Substitutions in an antibody Fv designed against YqzH

The target was the uncharacterized protein YqzH from Bacillus subtilis.

Target sequence: MEKFVEKMLGQALRQYGRNVAIDPLSPYEKQSLKAALQERRNEEPDEDLHAHIEDIIYDYVTNQGLFS

Starting heavy and light chains, each numbered sequentially: VH: QVQLVESGGGVVRPGRSLRLSCAASGFTFSKYSMNWVRQAPGKGLEWVAYIRRGRNQKYYRDSVKGRFTISRDDSKNTLYLQMNSLRTEDTAVYYCARADLVSVDGRYSMSVLAVWGLGTTVTVSS VL: DIVMTQSPLSLSVTPGEPASISCRSSQSLLLSEDDSSLDWYLQKPGHSPQLLIYLGSNRASGVPDRFSGSGSGTEYTLKISRVEAEDVGVYYCMQSLFYPLTFGQGTKLEIK

All structures and outcomes described here were computed, and none was measured experimentally.

1. The first variant was heavy Q57N + heavy R107G + light Y99S. On the target, heavy Gln57 had rested against Glu54, heavy Arg107 had bonded to Glu2 and Arg41, and light Tyr99 had contacted Gln11 and His50. The combination was predicted to be unfavorable, and the starting design remained the parent sequence. Heavy Asn57 hydrogen-bonded to target Asp55, but the salt bridge to target Glu2 disappeared and light Ser99 only grazed the surface. Heavy Tyr59 also lost its hydrogen bond to target Glu54. No single substitution could be blamed.

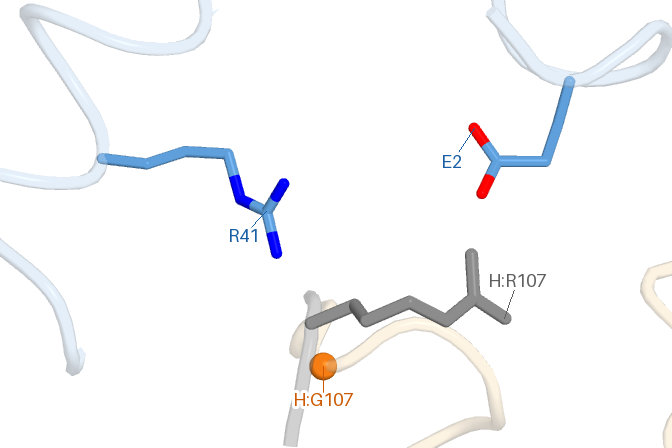
Heavy R107G beside target Glu2 and Arg41, with the old side chain in gray, the new in orange and target residues in blue. Dashes in these pictures mark polar contacts in a single prediction; the text counts only contacts that most of the models share.

2. Heavy M110F replaced a CDR-H3 methionine that lay against target Leu49. In terms of predicted binding, it was neither a gain nor a loss, and it was not kept. The ring reached target His50 as well as Leu49, while heavy Leu101 lost contact with target Asp46, changes that may have offset each other.

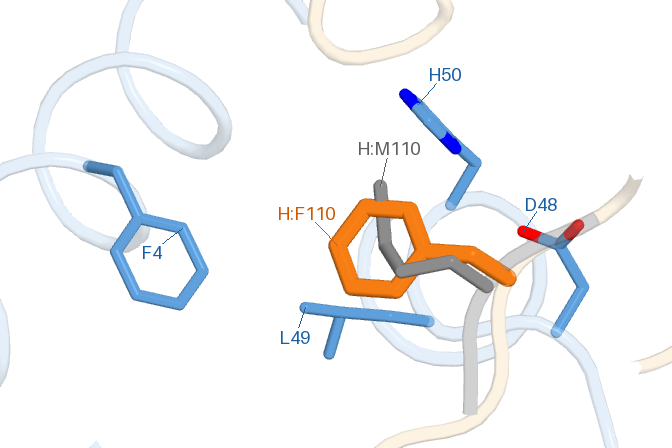
Heavy M110F with target Phe4, Asp48, Leu49 and His50.

3. In heavy R53Y+R55V+Y108F, the original heavy Arg53 had bonded to target Asp46 and Glu47, heavy Arg55 had paired with target Asp55, and heavy Tyr108 had hydrogen-bonded to target Glu2 while lying against Phe4, Arg41 and Leu49. Predicted affinity decreased relative to the parent sequence, which was retained. Heavy Tyr53 still hydrogen-bonded to target Glu47, heavy Val55 made no lasting contact, and heavy Phe108 lost target Glu2. Removing salt bridges and a hydroxyl that had served acidic residues probably contributed, in unknown shares.

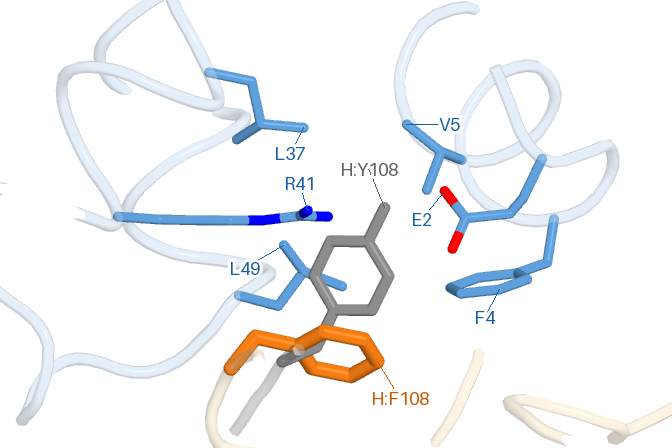
Heavy Y108F with target Glu2, Phe4, Arg41 and Leu49 among its neighbors.

4. Heavy S111E altered a CDR-H3 serine that hydrogen-bonded to target Asp48 through both backbone and side chain. When it was put into the binder, predicted affinity held, and the parent sequence stood. The glutamate kept the backbone bond but brought negative charge near target Glu47 and Asp48. A new salt bridge between heavy Arg55 and target Glu44 may have compensated.

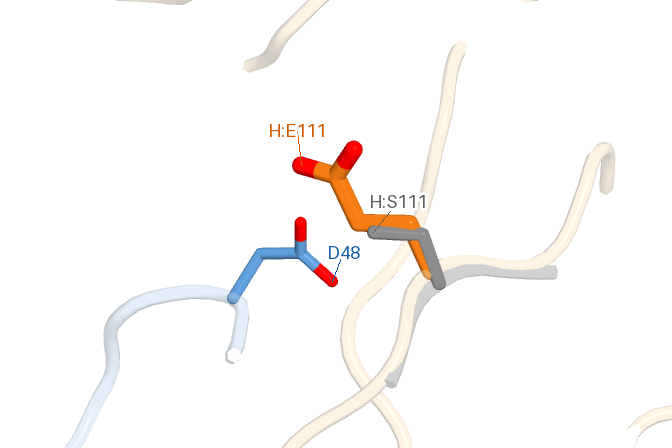
Heavy S111E beside target Asp48.

5. Heavy M110L again replaced the methionine adjoining target Leu49. It had no appreciable predicted effect and was not adopted. Leucine only skimmed target Asp48, Leu49 and His50. Elsewhere, heavy Arg52 and Arg53 gained salt bridges to target Glu44 and Asp46, respectively, perhaps balancing the lost hydrogen bond from heavy Tyr59 to target Glu54.

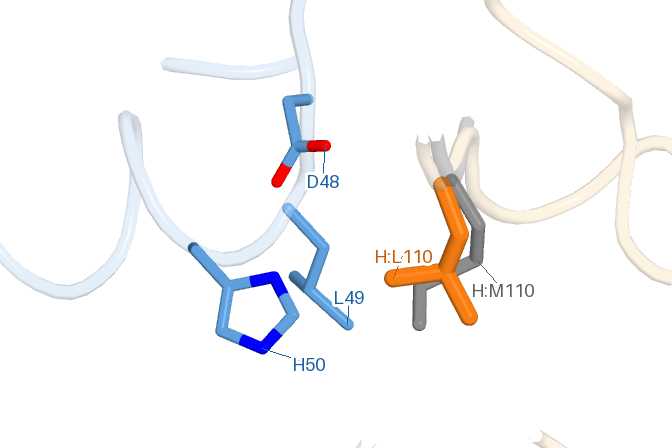
Heavy M110L with target Asp48, Leu49 and His50.

6. Light F98Q exchanged a CDR-L3 ring that lay across target Lys7, Met8 and Gln11. In terms of predicted binding, this was a large step backward from the parent sequence, and it was discarded. The complex could not be modelled reliably, so the new contacts were unknown. Polar glutamine probably could not replace the broad hydrophobic face that phenylalanine presented to this helix.

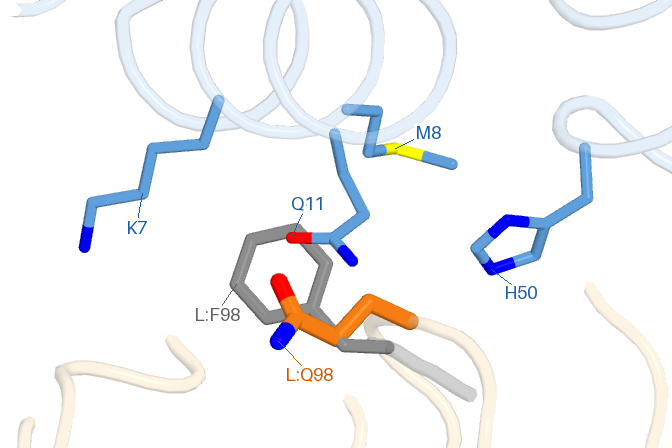
Light F98Q with target Lys7, Met8, Gln11 and His50.

7. Heavy R52K+R107K+M110H changed heavy Arg52, salt-bridged to target Glu47 and Asp55; heavy Arg107, bonded to target Glu2 and Arg41; and heavy Met110, beside target Leu49. Predicted affinity decreased sharply, and the parent sequence was kept. No dependable binding arrangement emerged. Lysine may span carboxylates less well than arginine, and histidine may suit a leucine neighbor poorly, but these effects were not separated.

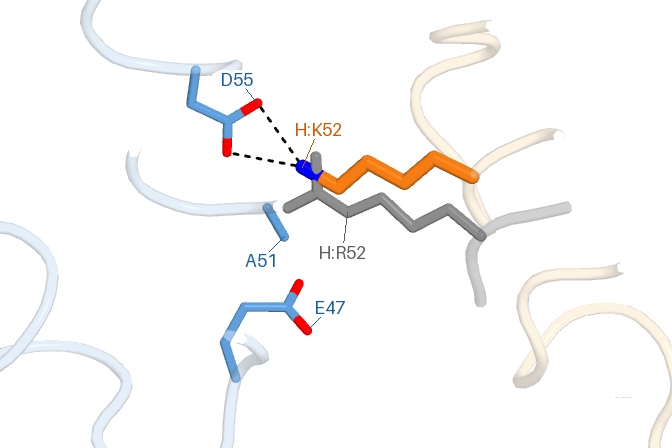
Heavy R52K with target Glu47, Ala51 and Asp55.

8. Heavy R52W+M110R+S111N replaced the arginine bridging target Glu47 and Asp55, the methionine against target Leu49, and the serine bonded to target Asp48. When these substitutions entered the binder, predicted affinity fell steeply, and none was carried forward. The binder could not be placed with confidence. Lost charge pairing and a new charge beside a hydrophobic residue were both plausible causes.

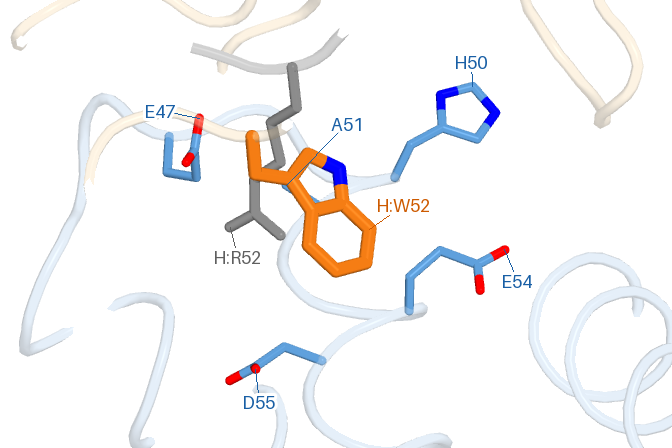
Heavy R52W with target Glu47, His50, Ala51, Glu54 and Asp55.

9. Heavy R53K+S109T+M110F involved the arginine bonded to target Asp46 and Glu47, a serine paired backbone to backbone with target Leu49, and the methionine touching that same leucine. The combination was predicted to be favorable and became the parent sequence. Heavy Lys53 preserved the arginine's bonds, heavy Thr109 added contact with target Glu47 and Asp48, and heavy Phe110 lay against target Phe4, Leu49 and His50. Heavy Arg55 also gained a salt bridge to target Glu44. Fuller packing with conserved charge may have helped, although M110F alone had been neutral.

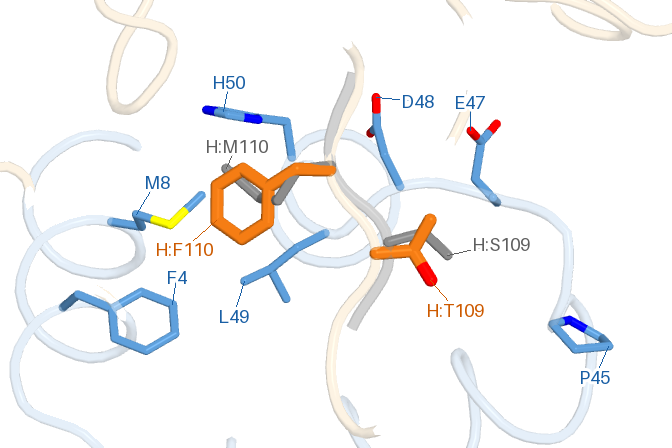
Heavy S109T+M110F with target residues including Phe4, Glu47, Asp48, Leu49 and His50.

10. Light Y99R replaced a CDR-L3 tyrosine resting against target His50. In terms of predicted binding, it was level with the parent sequence, which stayed unchanged. Arginine kept that contact and added a backbone hydrogen bond to target Gln11 and a salt bridge to target Glu54. The cost of removing water from the charges may have cancelled any benefit.

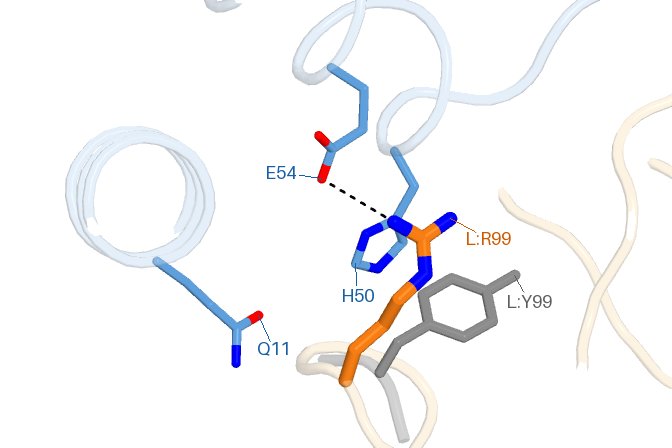
Light Y99R with target Gln11, His50 and Glu54.

11. The next variant was heavy K53H + heavy F110N + light L31F. The lysine had bonded to target Asp46 and Glu47, the phenylalanine had covered target Phe4, Leu49 and His50, and the CDR-L1 leucine had touched target Phe4. Predicted affinity decreased greatly relative to the parent sequence, and the variant was dropped. Its modelled position was too uncertain to assign contacts. Reduced positive charge, lost hydrophobic surface or crowding at target Phe4 could each have contributed.

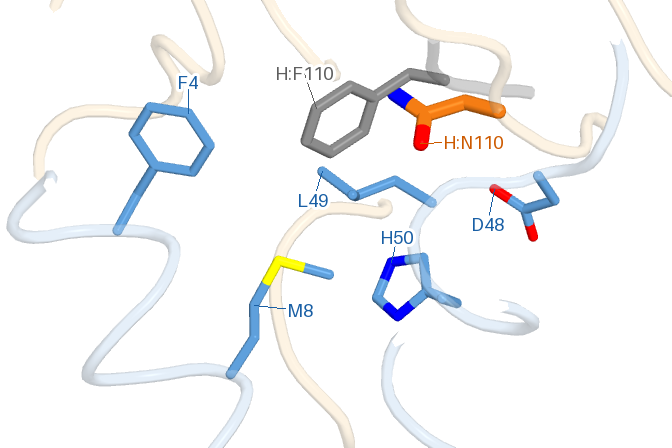
Heavy F110N with target Phe4, Met8, Asp48, Leu49 and His50.

12. Heavy R107G, now alone, removed an arginine that formed a salt bridge with target Glu2 and, through its backbone, a hydrogen bond with target Arg41. When it was put into the binder, predicted affinity rose slightly, giving a new parent sequence. Glycine retained the backbone bond, and heavy Thr109 traded contact with target Asp48 for a hydrogen bond to the backbone of target Glu47. The salt bridge thus appeared dispensable, and glycine may have let the loop settle more easily.

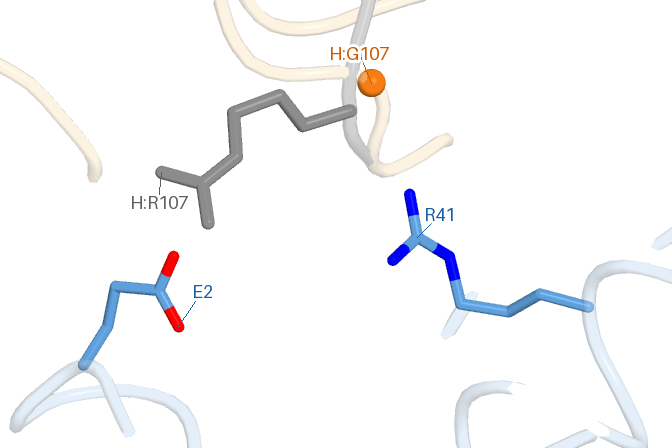
Heavy R107G with target Glu2 and Arg41.

13. Heavy K53E reversed the charge of the CDR-H2 lysine that bonded to the backbone of target Asp46 and paired with target Glu47. The substitution was predicted to be unfavorable and was rejected. Both interactions vanished, leaving the new carboxylate near that of target Glu47. Repulsion from this acidic loop, together with the lost bonds, was the likely reason.

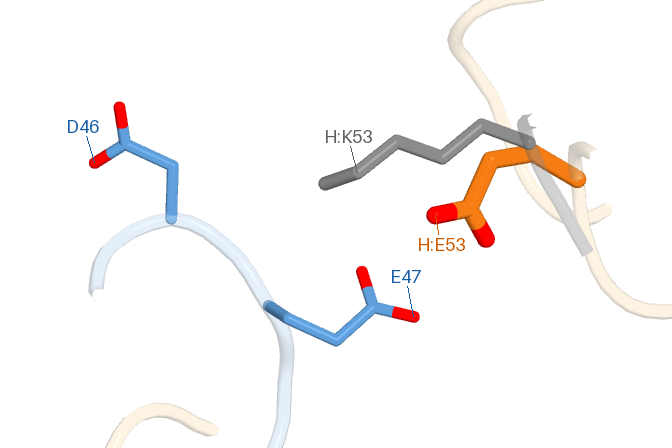
Heavy K53E beside target Asp46 and Glu47.

14. Heavy F110L exchanged the ring then touching target Phe4 and Leu49. In terms of predicted binding, it was neither a gain nor a loss, and phenylalanine stayed. Leucine made only glancing contacts, while the backbones of heavy Gly106 and Ser111 gained hydrogen bonds to target Arg41 and Asp48, respectively. As in variants 2 and 5, the position seemed to accept several hydrophobic side chains.

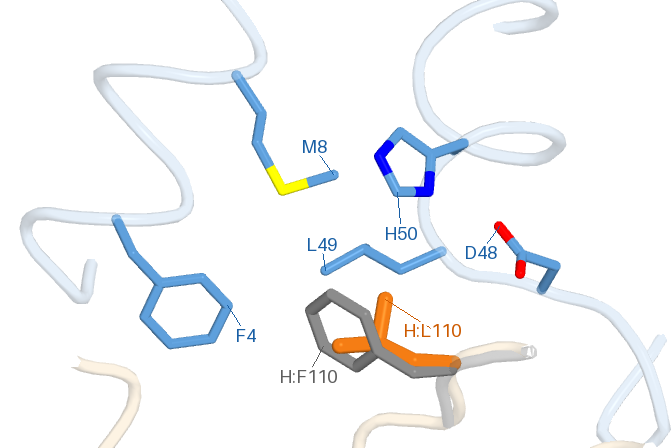
Heavy F110L with target Phe4, Met8, Asp48, Leu49 and His50.

15. Heavy Q57Y replaced a CDR-H2 glutamine lying against target Glu54. The variant's predicted affinity roughly matched that of the parent sequence, which was retained. Tyrosine made the same contact. Among other shifts, heavy Arg52 gained a salt bridge to target Glu54 and heavy Phe110 lost contact with target Phe4. The ring apparently fitted without offering more than glutamine had.

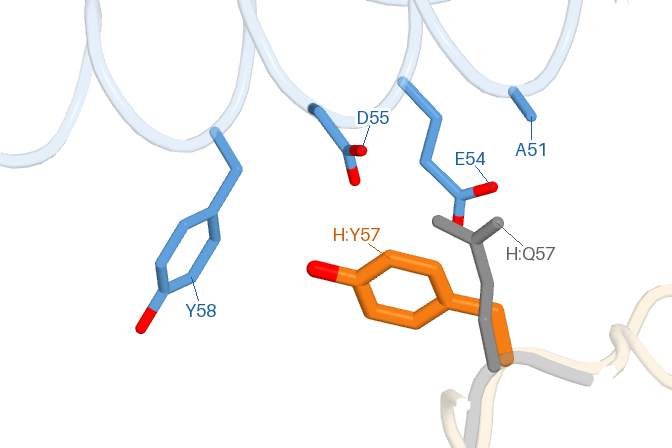
Heavy Q57Y with target Ala51, Glu54, Asp55 and Tyr58.

16. Light Y99H changed the tyrosine adjoining target His50. When histidine was introduced, predicted affinity fell, and the parent sequence stood. The new residue still touched target His50 and hydrogen-bonded to it through its own backbone, but light Leu97 lost its corresponding bond. Since tyrosine and arginine had fared alike, a longer side chain may better support this part of the interface.

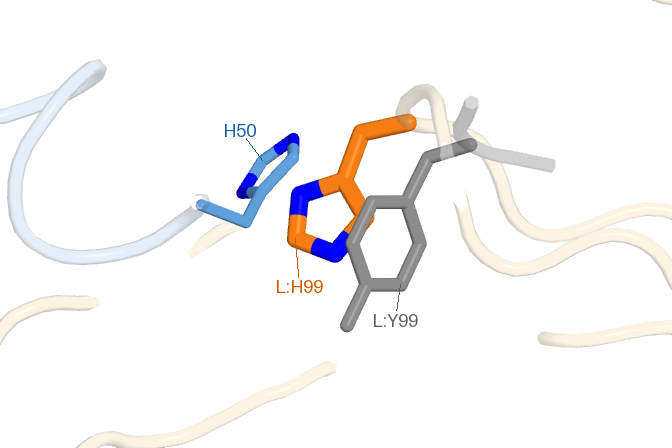
Light Y99H beside target His50.

17. Heavy S103D altered a CDR-H3 serine with no persistent target contact. It was predicted to be slightly favorable and was carried into the parent sequence. Aspartate likewise made no lasting contact, while heavy Thr109 regained contact with target Asp48 and lost its bond to the backbone of target Glu47. The contacts did not explain the small gain.

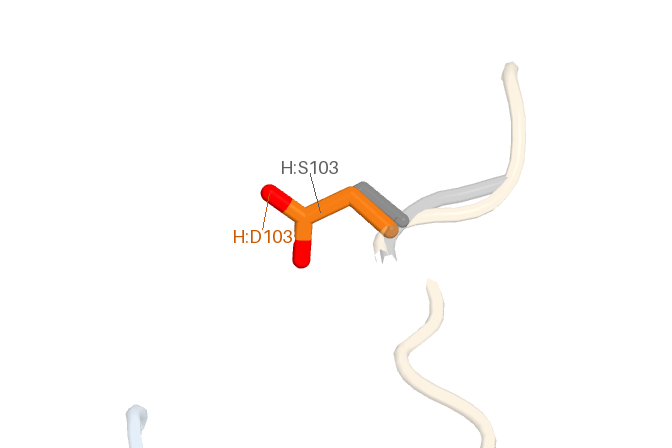
Heavy S103D, with no target residue near enough to be drawn.

18. Heavy L101R replaced a CDR-H3 leucine lying along target Asp46, Glu47 and Asp48. In terms of predicted binding, it was a step backward and was not kept. Arginine formed a salt bridge with target Asp46 and bonded to its backbone, but no longer touched target Asp48, and heavy Lys53 lost its own bond to target Asp46. The added charge may therefore have displaced useful interactions.

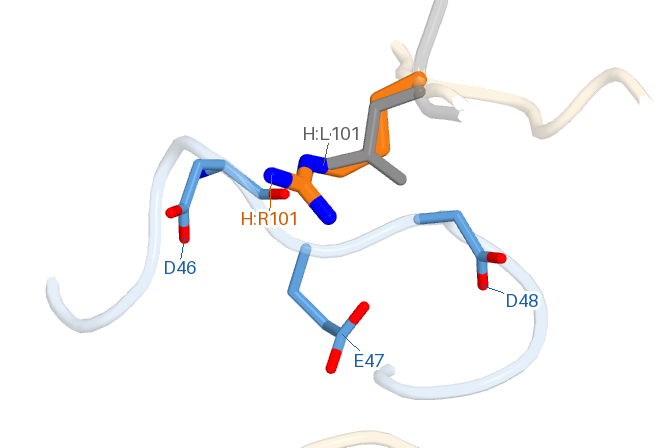
Heavy L101R with target Asp46, Glu47 and Asp48.

19. Heavy T109S restored serine where threonine touched target Asp48 and paired with the backbone of target Leu49. Predicted affinity was about equal to that of the parent sequence, so threonine remained. Serine kept only the backbone pairing, and heavy Lys53 lost its salt bridge to target Glu47. New hydrogen bonds from the backbones of heavy Gly106 and light Ser28 to target Arg41 and Lys7, respectively, may have compensated.

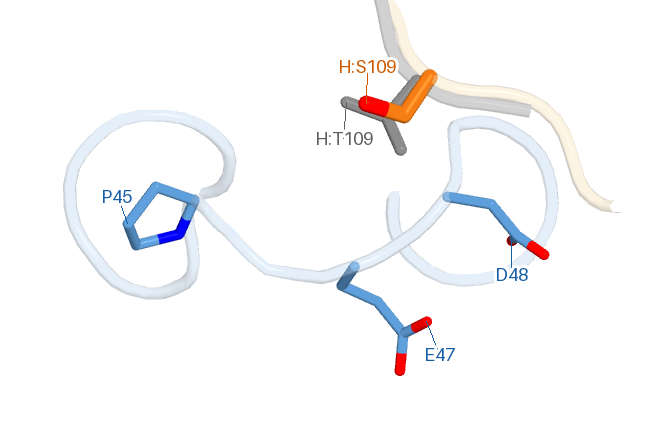
Heavy T109S with target Pro45, Glu47 and Asp48.

The best design overall was variant 17, carrying heavy R53K+S103D+R107G+S109T+M110F. It was predicted to bind far better than the starting design, with a confidently modelled interface.

Final sequence: VH: QVQLVESGGGVVRPGRSLRLSCAASGFTFSKYSMNWVRQAPGKGLEWVAYIRKGRNQKYYRDSVKGRFTISRDDSKNTLYLQMNSLRTEDTAVYYCARADLVDVDGGYTFSVLAVWGLGTTVTVSS VL: DIVMTQSPLSLSVTPGEPASISCRSSQSLLLSEDDSSLDWYLQKPGHSPQLLIYLGSNRASGVPDRFSGSGSGTEYTLKISRVEAEDVGVYYCMQSLFYPLTFGQGTKLEIK

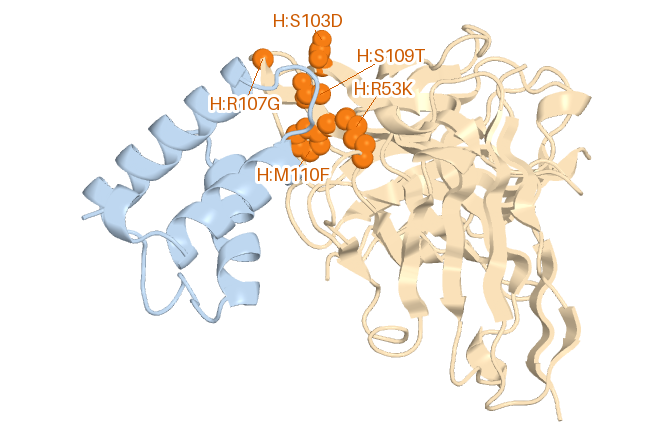
The final complex, with the target in pale blue, the binder in pale orange and side chains that differ from the start as orange spheres.

The predictions favored positive charge in CDR-H2: heavy Arg52, Lys53 and Arg55 together served target Glu44, Glu47 and Asp55, with heavy Tyr59 bonding to target Glu54. They also favored aromatic and aliphatic cover over target Phe4, Met8 and Leu49, supplied by light Phe98, Leu97 and Leu31, heavy Tyr108, and phenylalanine at heavy 110, where methionine and leucine were tolerated. Backbone hydrogen bonds from heavy 107 and 109 and light 96 and 97 held target Arg41, Leu49 and His50. Tyrosine or arginine suited light 99, and glycine at heavy 107 and aspartate at heavy 103 gave slight predicted gains.

The predictions disfavored glutamine at light 98 most strongly among single substitutions, and also glutamate at heavy 53, histidine at light 99, and arginine in place of heavy Leu101, despite its acidic neighbors. Replacing heavy Arg52 or making heavy 110 polar accompanied large predicted losses, although those changes were tested only in combinations.